# Notebook: a nanobody against a phage RNA 2'-phosphotransferase

The target was an RNA 2'-phosphotransferase from an unclassified member of the Caudoviricetes, the tailed phages; the chain shown may be one domain of it. The binder was a nanobody. Its residues are numbered sequentially along the chain, not by an antibody scheme.

Target sequence: MKLYHATDFDNLGKILAEGLKPSAGVIYLAESYEKALAFLSLRNVDTIVVLELEVDIEKCTESFDHNEKMFCSLFHFDTCRAWTYDKTIEVDDIDFSKARKYDRK

Starting binder sequence: QVQLQESGGGLVQPGGSLRLSCAASGFTVSTYLMGWFRQAPGKEREFVAASVQKYGATNYADSVKGRFTISTDNAKNTVYLQMNSLNSGDTAVYYCAANKLLASKFRRPSAYKYWGQGTQVTVSS

In silico complex, binder last:
Amino acid sequence: MKLYHATDFDNLGKILAEGLKPSAGVIYLAESYEKALAFLSLRNVDTIVVLELEVDIEKCTESFDHNEKMFCSLFHFDTCRAWTYDKTIEVDDIDFSKARKYDRK
Amino acid sequence: QVQLQESGGGLVQPGGSLRLSCAASGFTVSTYLMGWFRQAPGKEREFVAASVQKYGATNYADSVKGRFTISTDNAKNTVYLQMNSLNSGDTAVYYCAANKLLASKFRRPSAYKYWGQGTQVTVSS
């Protein structure tokens, strides 16, 4: 299943070298580029990259840590579901050719 | 046009070291995805190392991590593979590869458009 992760663009080199590692125990995954971007856009990050990941959804846990109603209202989504994954996502499971860069400056 | 030429292969004793060179022409190595692959007789071409200098990144196969180092000399437009602590499992033809864009599966040979002709590395046991 294809899921999406937004992160600081400055992390891309480390992700290319080591894969996408959990931060504070988990990796947060979103349904789309736009929803992944929304989760990170409330932080003070100048340049964002959103990665497309191939993950086994059965190994993920749906997350209810975020305020879904607020995200849906603020970004005009019908839903804003998220999942967590507690292991490294290896580089072979990341489609780097489909990474999207977003400059917020 | 784009050309890649490997050199530096040879016969080496177990535990020894060797440095492979990949001289590139027709493009600038610092802006390309650069890779090293190897192929032992009867086996498929296997990923060894990759460099994406634009993002300051290198990636290594687990079997070579800590022993091999990919590097570049931009003035010579050349990519290197420093190979230390060699063992018989490292015996193969080593290929330099390149692609203009960062491919989705850069550890796979299909990610690379351009290839050198290879240089033989033999570790005698």
């Amino acid at each position: 299943m294809k899921l999406y992760h937004a992160t600081d663009f400055d992390n891309l080199g480390k992700i290319l070298a080591e894969g996408l590692k959990p931060s504070a125990g988990v990796i947060y995954l979103a349904e789309s580029y736009e929803k992944a971007l929304a989760f990170l856009s409330l932080r003070n990050v100048d340049t964002i990259v959103v990665l497309e990941l191939e993950v086994d959804i059965e190994k993920c846990t749906e997350s209810f840590d975020h305020n879904e109603k607020m995200f849906c209202s603020l970004f005009h989504f019908d839903t804003c579901r998220a999942w967590t994954y507690d292991k490294t996502i290896e580089v072979d499971d990341i489609d780097f050719s489909k990474a999207r860069k977003y400059d917020r400056k | 046009q784009v050309q890649l030429q490997e050199s530096g292969g040879g016969l080496v004793q177990p535990g020894g070291s060797l440095r492979l060179s990949c001289a590139a022409s027709g493009f600038t190595v610092s802006t390309y995805l650069m890779g090293w692959f190897r192929q032992a007789p009867g086996k498929e071409r296997e990923f060894v190392a990759a460099s994406v200098q634009k993002y300051g990144a290198t990636n290594y196969a687990d079997s070579v991590k800590g022993r091999f180092t990919i590097s570049t000399d931009n003035a010579k437009n050349t990519v290197y593979l420093q190979m230390n602590s060699l063992n018989s499992g490292d015996t193969a033809v080593y290929y330099c590869a390149a692609n203009k864009l960062l491919a989705s599966k850069f550890r796979r040979p299909s990610a690379y458009k351009y290839w050198g002709q290879g240089t033989q590395v033999t570790v005698s046991s």

None of these binders was made or assayed; the structures and the binding outcomes alike are computed predictions.

The site combined a greasy helical face (target Phe9, Leu12, Gly13, Leu16, Ala17) with a second patch running from Val91 and Asp92 through the loop Ile94, Asp95, Phe96 and Ser97. In the starting model, binder CDR2 covered the first: Tyr55 lay on Phe9, Leu12 and Leu16, Ala57 on Gly13 and Leu16, and the Asn59 side chain hydrogen-bonded to the backbone of Leu16 and Ala17. CDR3 covered the second, with Leu102 and Phe106 against hydrophobic residues and Lys105 and Arg107 at Asp92.

Each step below was compared with the incumbent, the best design so far.

## 1. p.Asn59Ile

This CDR2 substitution replaced the Asn59 side chain, which hydrogen-bonded to the backbone of target Leu16 and Ala17.

I called p.Asn59Ile a predicted loser for binding the target, and the starting design stayed the incumbent. Ile59 had no reliably modelled position. The likely reason is polarity: isoleucine's side chain cannot hydrogen-bond.

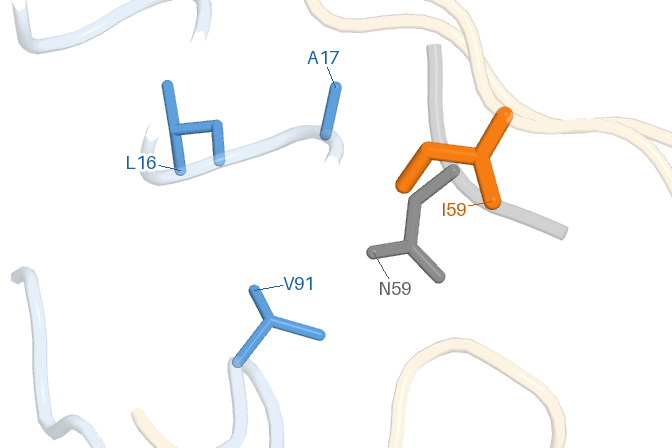
Close-up of p.Asn59Ile near target Leu16, Ala17 and Val91, with the old side chain gray, the new one orange and the target blue. Dashes in these pictures mark polar contacts in a single prediction; the text follows the consensus of the predictions, so the two can differ.

## 2. p.Tyr55Phe/p.Ser104Asn

Tyr55 in CDR2 lay across target Phe9, Leu12 and Leu16; Ser104 in CDR3 sat against Asp95.

In the p.Tyr55Phe/p.Ser104Asn variant, the predicted bond with the target was far weaker than in the incumbent, which was kept. Neither new side chain could be placed with confidence. Phenylalanine keeps the ring and loses only the hydroxyl, for which no bond had been seen, so the contacts do not explain so large a drop or divide it between the two changes.

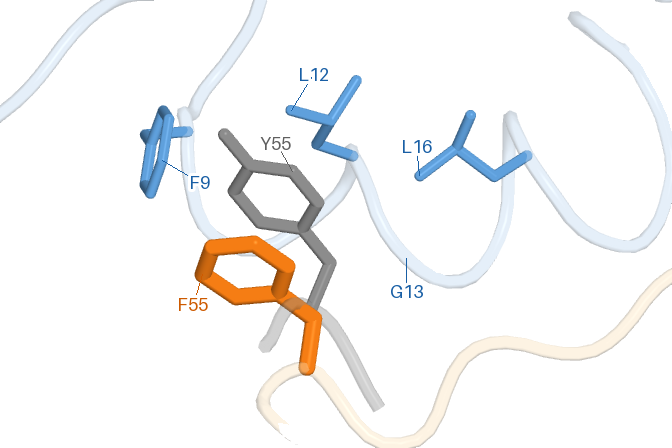
Close-up of p.Tyr55Phe, laid onto the earlier design's pose, with target Phe9, Leu12, Gly13 and Leu16.

## 3. p.Ala103Pro/p.Lys105Arg

Both residues were in CDR3. Ala103 made only slight contact with target Phe96 and Ser97, while the Lys105 side chain hydrogen-bonded to the backbone of Asp92.

Once p.Ala103Pro/p.Lys105Arg was adopted, the binder was predicted to bind the target more tightly, and the double variant became the incumbent. Arg105 kept the hydrogen bond and also rested against Asp92; Pro103 still only grazed Phe96. Arginine's larger, positively charged end probably suits this acidic spot, though the proline's share is unknown.

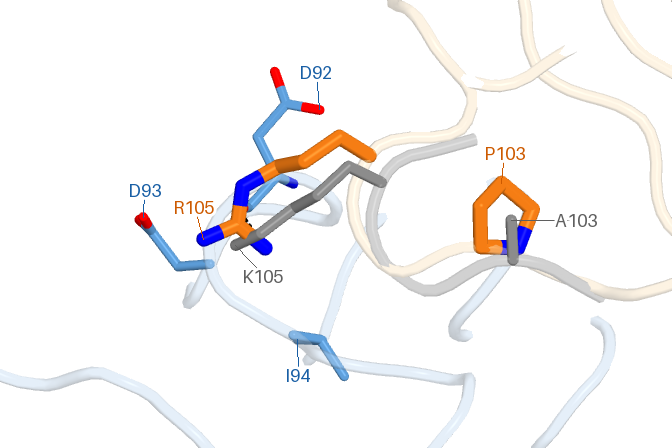
Close-up of p.Lys105Arg and p.Ala103Pro beside target Asp92, Asp93 and Ile94.

## 4. p.Leu101Gly/p.Phe106Leu

Leu101 had no lasting contact with the target. Phe106, further along CDR3, packed on target Val91 and Phe96.

Looking at p.Leu101Gly/p.Phe106Leu, the predicted binding verdict was favorable, and both substitutions were carried forward. Leu106 itself touched only Leu16, and lightly. The gain appeared at Pro103, which now packed on Phe96 and paired backbone to backbone with Phe96 and Ser97. Smaller side chains may have let the loop settle closer, but the two contributions were not separated.

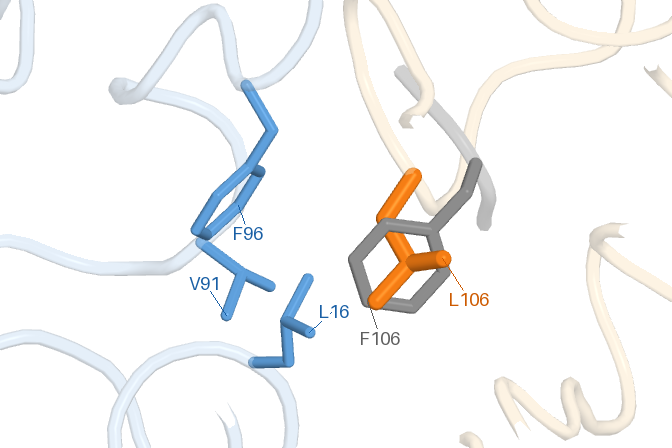
Close-up of p.Phe106Leu with target Leu16, Val91 and Phe96.

## 5. p.Arg105Ala/p.Arg107Asp

In the incumbent, the Arg105 side chain hydrogen-bonded to the Asp92 backbone and packed on Asp92 and Asp95. Arg107 lay against Val91 and Asp92.

The complex between the target and the p.Arg105Ala/p.Arg107Asp variant was predicted to bind much less tightly than the incumbent, which stayed in place. No dependable contacts could be read for either new residue. Charge is the likely reason: two positive side chains were gone, and a negative one now faced an acidic patch.

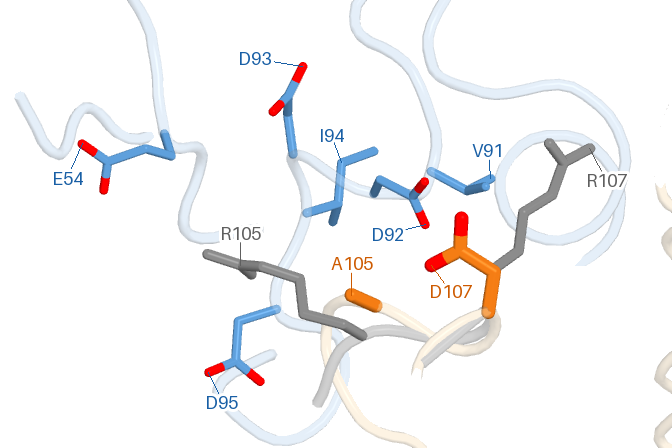
Close-up of p.Arg105Ala and p.Arg107Asp, laid onto the earlier design's pose, with target Glu54, Val91, Asp92, Asp93, Ile94 and Asp95.

## 6. p.Ser104Leu

Ser104 sat in CDR3 near target Ile94, Asp95, Phe96 and Ser97, making only light contact.

I called p.Ser104Leu a heavy predicted loser for binding the target, and serine was retained. The model gave Leu104 no trustworthy placement. Leucine is larger and greasier than serine, and probably fits poorly in a tight spot beside Asp95.

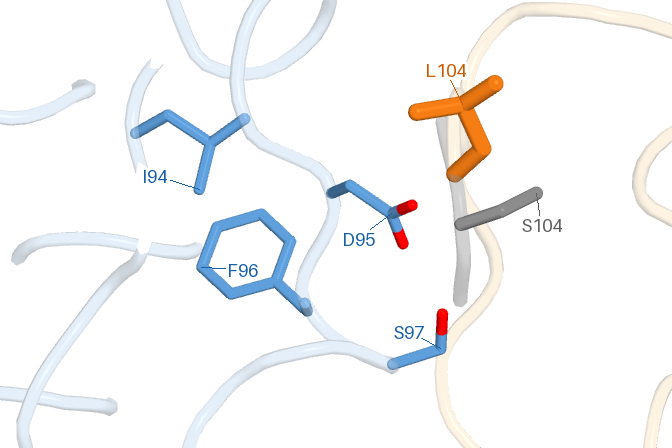
Close-up of p.Ser104Leu near target Ile94, Asp95, Phe96 and Ser97.

## 7. p.Pro103Gly/p.Leu106Tyr

Pro103 packed on target Phe96 and shared backbone hydrogen bonds with Phe96 and Ser97. Leu106 brushed Leu16.

In the p.Pro103Gly/p.Leu106Tyr variant, the predicted bond with the target was about as strong as in the incumbent, so the incumbent was not replaced. Gly103 kept only the backbone bond to Ser97. Tyr106 packed on Leu16, Val91 and Phe96, its side chain hydrogen-bonding to the Leu16 backbone, and Arg107 formed a salt bridge with Asp92. Against that, Val52 lost its packing on Leu16, and Asn59 its bond there. Gains and losses probably offset each other.

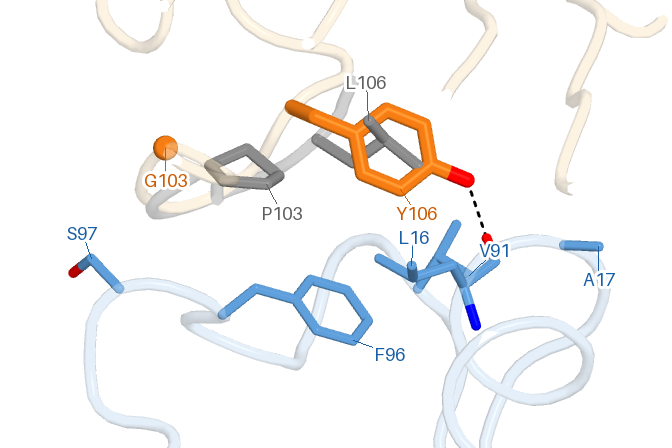
Close-up of p.Pro103Gly and p.Leu106Tyr with target Leu16, Ala17, Val91, Phe96 and Ser97.

## 8. p.Tyr55Leu/p.Pro103Asp

Tyr55 covered target Phe9, Leu12 and Leu16; Pro103 held Phe96 and Ser97 through its backbone and packed on Phe96.

Once p.Tyr55Leu/p.Pro103Asp was adopted, the binder was predicted to bind the target far more loosely, and the incumbent stood. Neither replacement settled into a credible position. Leucine lacks the aromatic ring and aspartate puts a charge beside Phe96; either could have hurt, and the pair does not say which did.

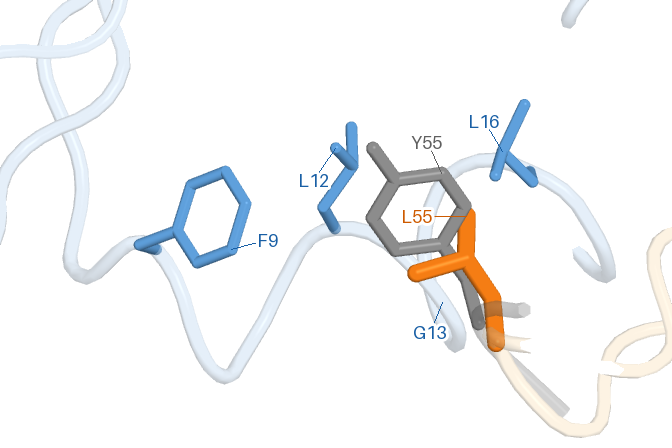
Close-up of p.Tyr55Leu, laid onto the earlier design's pose, with target Phe9, Leu12, Gly13 and Leu16.

## 9. p.Tyr55Arg/p.Arg108Phe

Tyr55 again gave up its place over Phe9, Leu12 and Leu16. Arg108, late in CDR3, had made marginal contact with Asp92.

Looking at p.Tyr55Arg/p.Arg108Phe, the predicted binding verdict was unfavorable, and neither substitution was kept. Arg55 formed a salt bridge with target Asp10 but packed only on Phe9, and Ala57 lost its packing on Leu16. Phe108 lay on Asp92, and Arg107 gained a salt bridge there. The new charge pairs probably did not repay the lost hydrophobic cover on the helix.

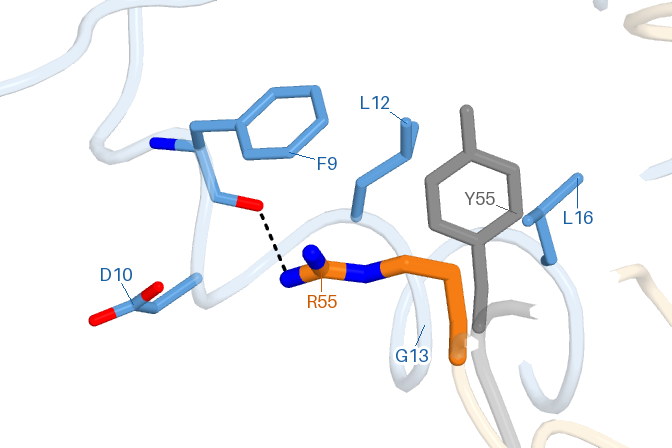
Close-up of p.Tyr55Arg with target Phe9, Asp10, Leu12, Gly13 and Leu16.

## 10. p.Tyr55Met/p.Asn59Ala

Both substitutions fell in CDR2: Tyr55 packed on Phe9, Leu12 and Leu16, and the Asn59 side chain bonded to the backbone of Leu16 and Ala17.

The complex between the target and the p.Tyr55Met/p.Asn59Ala variant was predicted to bind much less tightly than the incumbent, which was kept. Neither new side chain had a position worth interpreting. Alanine cannot make asparagine's side-chain hydrogen bonds, which probably contributed; methionine's part stayed unresolved.

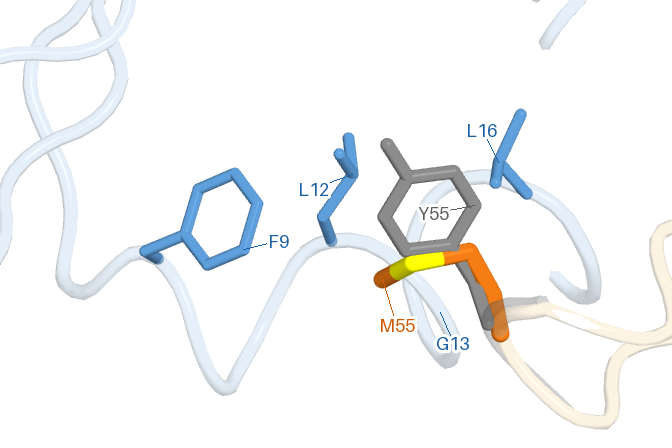
Close-up of p.Tyr55Met, laid onto the earlier design's pose, with target Phe9, Leu12, Gly13 and Leu16.

## 11. p.Asn59Asp/p.Ser104Pro

Asn59 was bonded to the helix backbone at Leu16 and Ala17, and Ser104 rested lightly along Ile94 to Ser97.

I called p.Asn59Asp/p.Ser104Pro a severe predicted loser for binding the target; the incumbent remained. The modelled contacts of both residues were too uncertain to use. Proline is rigid and may have disturbed the loop, but the new charge at 59 is an equally open explanation.

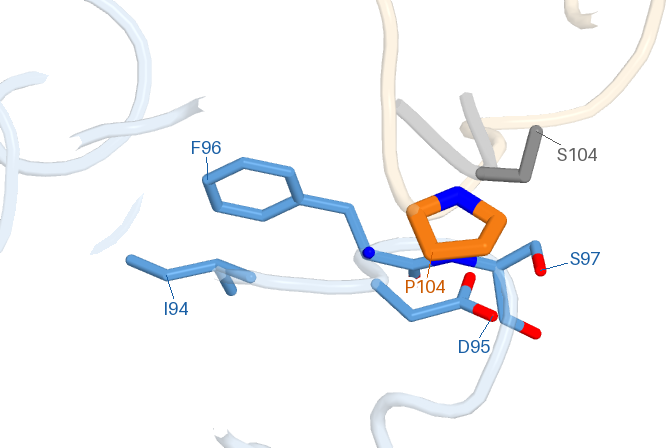
Close-up of p.Ser104Pro, laid onto the earlier design's pose, with target Ile94, Asp95, Phe96 and Ser97.

## 12. p.Asn59Lys/p.Ser104Arg

The same two positions changed again, with the same starting contacts: Asn59 to the Leu16 and Ala17 backbone, Ser104 lightly to the 94–97 loop.

In the p.Asn59Lys/p.Ser104Arg variant, the predicted bond with the target was far weaker than in the incumbent, which stayed. No firm placement emerged for Lys59 or Arg104. Both are much larger than the residues they replaced, so crowding is a plausible cause at either position.

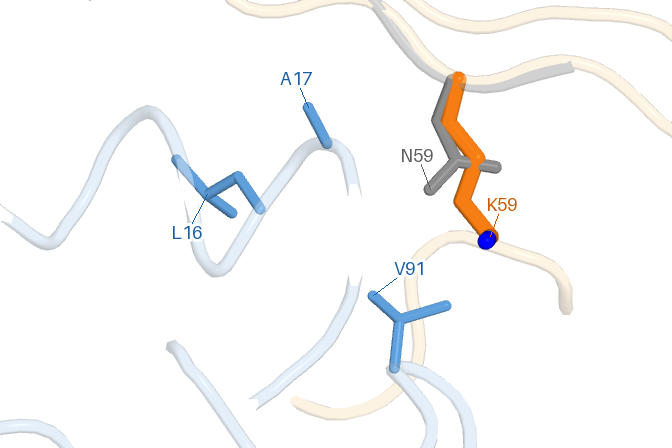
Close-up of p.Asn59Lys, laid onto the earlier design's pose, with target Leu16, Ala17 and Val91.

## 13. p.Leu102Trp/p.Pro103Ile

Leu102 packed on target Leu16 and Phe96, bridging the two patches. Its neighbor Pro103 packed on Phe96 and bonded through its backbone to Phe96 and Ser97.

Once p.Leu102Trp/p.Pro103Ile was adopted, the binder was predicted to bind the target far more loosely, so both original residues were retained. Neither newcomer could be located reliably. Tryptophan is much bulkier than leucine and may not fit, though Ile103 could equally be responsible.

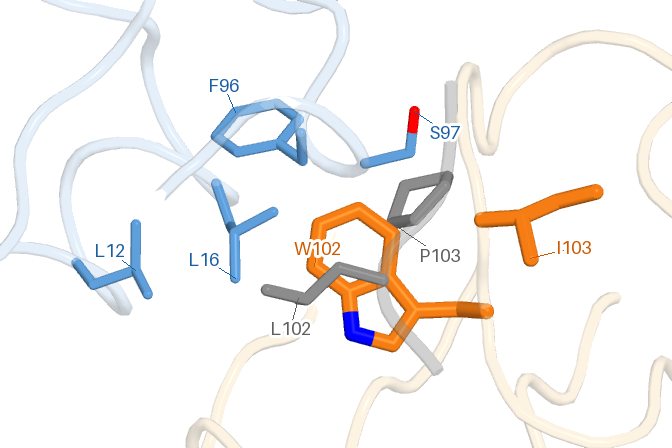
Close-up of p.Pro103Ile and p.Leu102Trp with target Leu12, Leu16, Phe96 and Ser97.

## 14. p.Val52Ile/p.Asn59Leu

Val52 in CDR2 packed on target Leu16, next to the backbone bonds from Asn59 to Leu16 and Ala17.

Looking at p.Val52Ile/p.Asn59Leu, the predicted binding verdict was strongly unfavorable, and the incumbent held. The model left both side chains unsettled. Leu59, like the earlier Ile59, cannot hydrogen-bond through its side chain, a likely part of the loss; Ile52 was not tested separately.

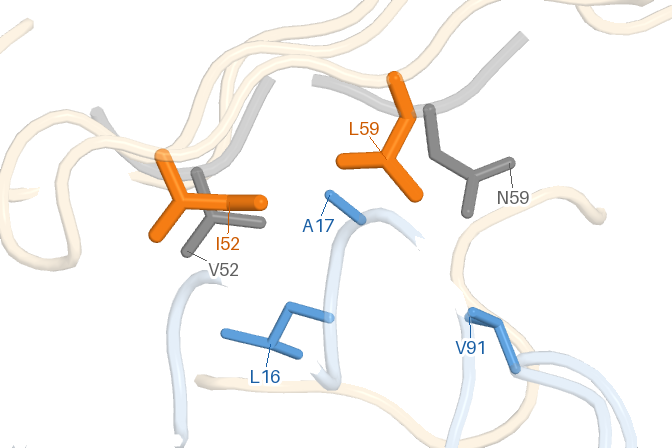
Close-up of p.Asn59Leu and p.Val52Ile with target Leu16, Ala17 and Val91.

## 15. p.Pro103Gly/p.Arg105Leu

Pro103 held Phe96 and Ser97 as before. The Arg105 side chain bonded to the Asp92 backbone and packed on Asp92 and Asp95.

The complex between the target and the p.Pro103Gly/p.Arg105Leu variant was predicted to bind much less tightly than the incumbent, which was kept. Gly103 retained the Ser97 backbone bond, and Leu105 packed on Ile94 and Asp95. Leu106 gained packing on Phe96 and Arg107 a salt bridge with Asp92, while Val52 lost Leu16. Since Gly103 had been tolerated beside Tyr106, losing arginine's charge is the likelier cause, though not an isolated one.

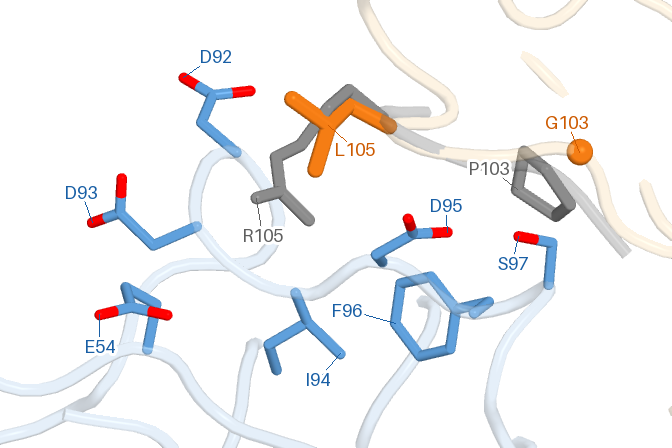
Close-up of p.Arg105Leu and p.Pro103Gly with target Glu54, Asp92, Asp93, Ile94, Asp95, Phe96 and Ser97.

## 16. p.Arg105Phe/p.Arg107Glu

Arg105 bonded to the Asp92 backbone and packed on Asp92 and Asp95; Arg107 packed on Val91 and Asp92.

I called p.Arg105Phe/p.Arg107Glu a very marked predicted loser for binding the target, and both arginines stayed. The new residues' contacts could not be resolved. As with the Ala105/Asp107 pair, positive charge was removed and negative charge added near target acids, which probably repelled.

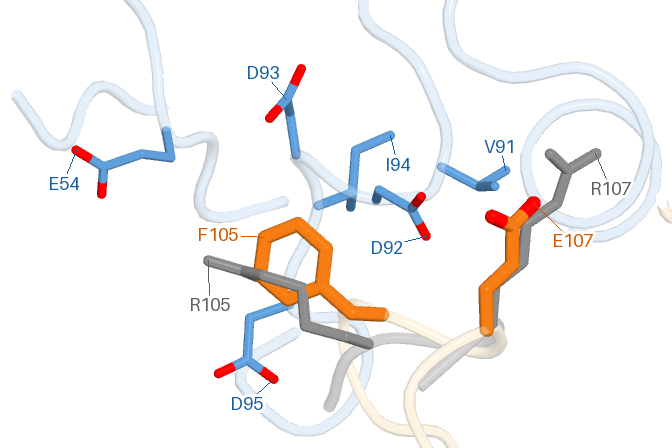
Close-up of p.Arg105Phe and p.Arg107Glu, laid onto the earlier design's pose, with target Glu54, Val91, Asp92, Asp93, Ile94 and Asp95.

## 17. p.Arg108Phe

Arg108 made only a faint contact with target Asp92. Here its substitution was tried alone.

In the p.Arg108Phe variant, the predicted bond with the target was about as strong as in the incumbent, so arginine was left in place. Phe108 packed on Asp92, and Arg107 gained a salt bridge with it, which may have offset the lost charge. This also suggests that Arg55 accounted for most of the loss in step 9.

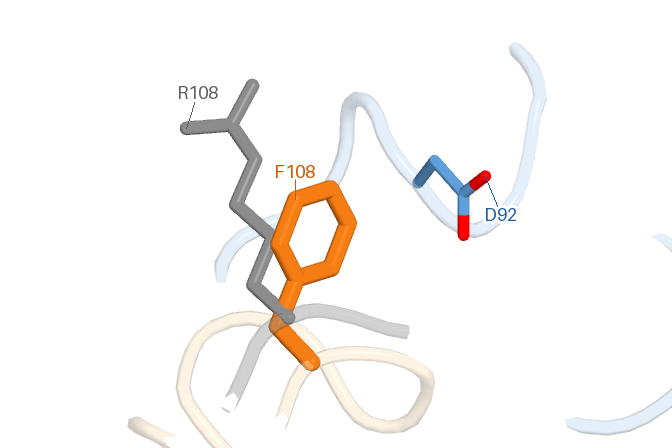
Close-up of p.Arg108Phe beside target Asp92.

## 18. p.Ala111Ser

Ala111, near the end of CDR3, had no lasting contact with the target.

Once p.Ala111Ser was adopted, the binder was predicted to bind the target more tightly, and the variant became the incumbent. Ser111 made no lasting contact either, but the Leu106 backbone gained a hydrogen bond to Asp92. A small shift in the loop is possible; the contacts do not show how serine would cause it.

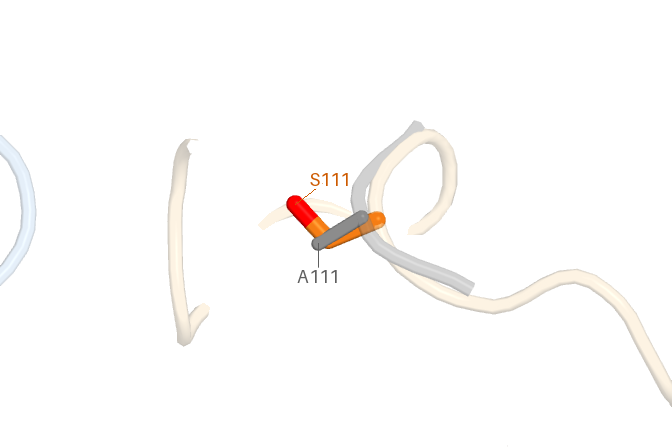
Close-up of p.Ala111Ser, where no target residue lies close enough to be drawn.

## The final design

The best design was the one from step 18, carrying p.Leu101Gly, p.Ala103Pro, p.Lys105Arg, p.Phe106Leu and p.Ala111Ser. It was predicted to bind far better than the start, with moderate confidence in its modelled interface.

Final binder sequence: QVQLQESGGGLVQPGGSLRLSCAASGFTVSTYLMGWFRQAPGKEREFVAASVQKYGATNYADSVKGRFTISTDNAKNTVYLQMNSLNSGDTAVYYCAANKGLPSRLRRPSSYKYWGQGTQVTVSS

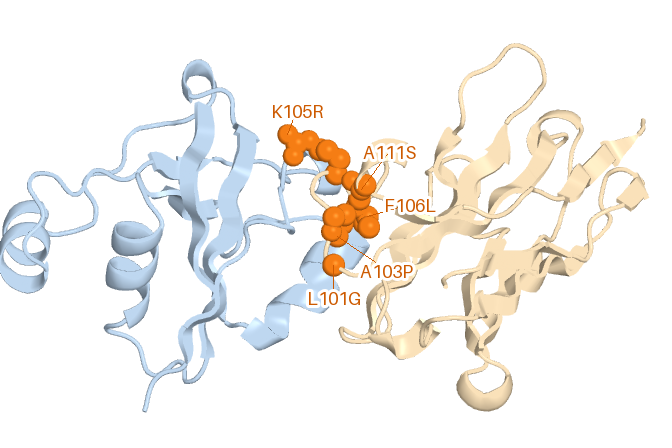
The whole final complex, with the target pale blue, the binder pale orange and the side chains that differ from the start shown as orange spheres.

## What this target wants from a binder

On the helical face, the predictions favor an aromatic tyrosine at 55 over Phe9, Leu12 and Leu16. Every replacement lost; arginine gives the clearest evidence, while Phe, Leu and Met were tested only in pairs. Position 59 wants asparagine, whose side chain reaches the backbone of Leu16 and Ala17. Isoleucine lost on its own, and Ala, Asp, Lys and Leu all lost in company.

At the acidic patch around Asp92, the predictions favor positive charge at 105 and 107. Arginine at 105 arrived in a winning pair, and every pair that removed it lost heavily. Acidic residues at 107 are best avoided, though they were never tried alone. Position 108 is more forgiving: arginine and phenylalanine scored alike.

Along the Phe96 loop, keep serine at 104; leucine alone was costly. Leucine at 102 and proline at 103 are sensible defaults, with glycine at 103 tolerated beside Tyr106. Position 106 accepted leucine or, in that same pair, tyrosine. Finally, residues 101 and 111 show that substitutions without lasting target contact can accompany predicted gains, so loop positions behind the interface deserve testing too.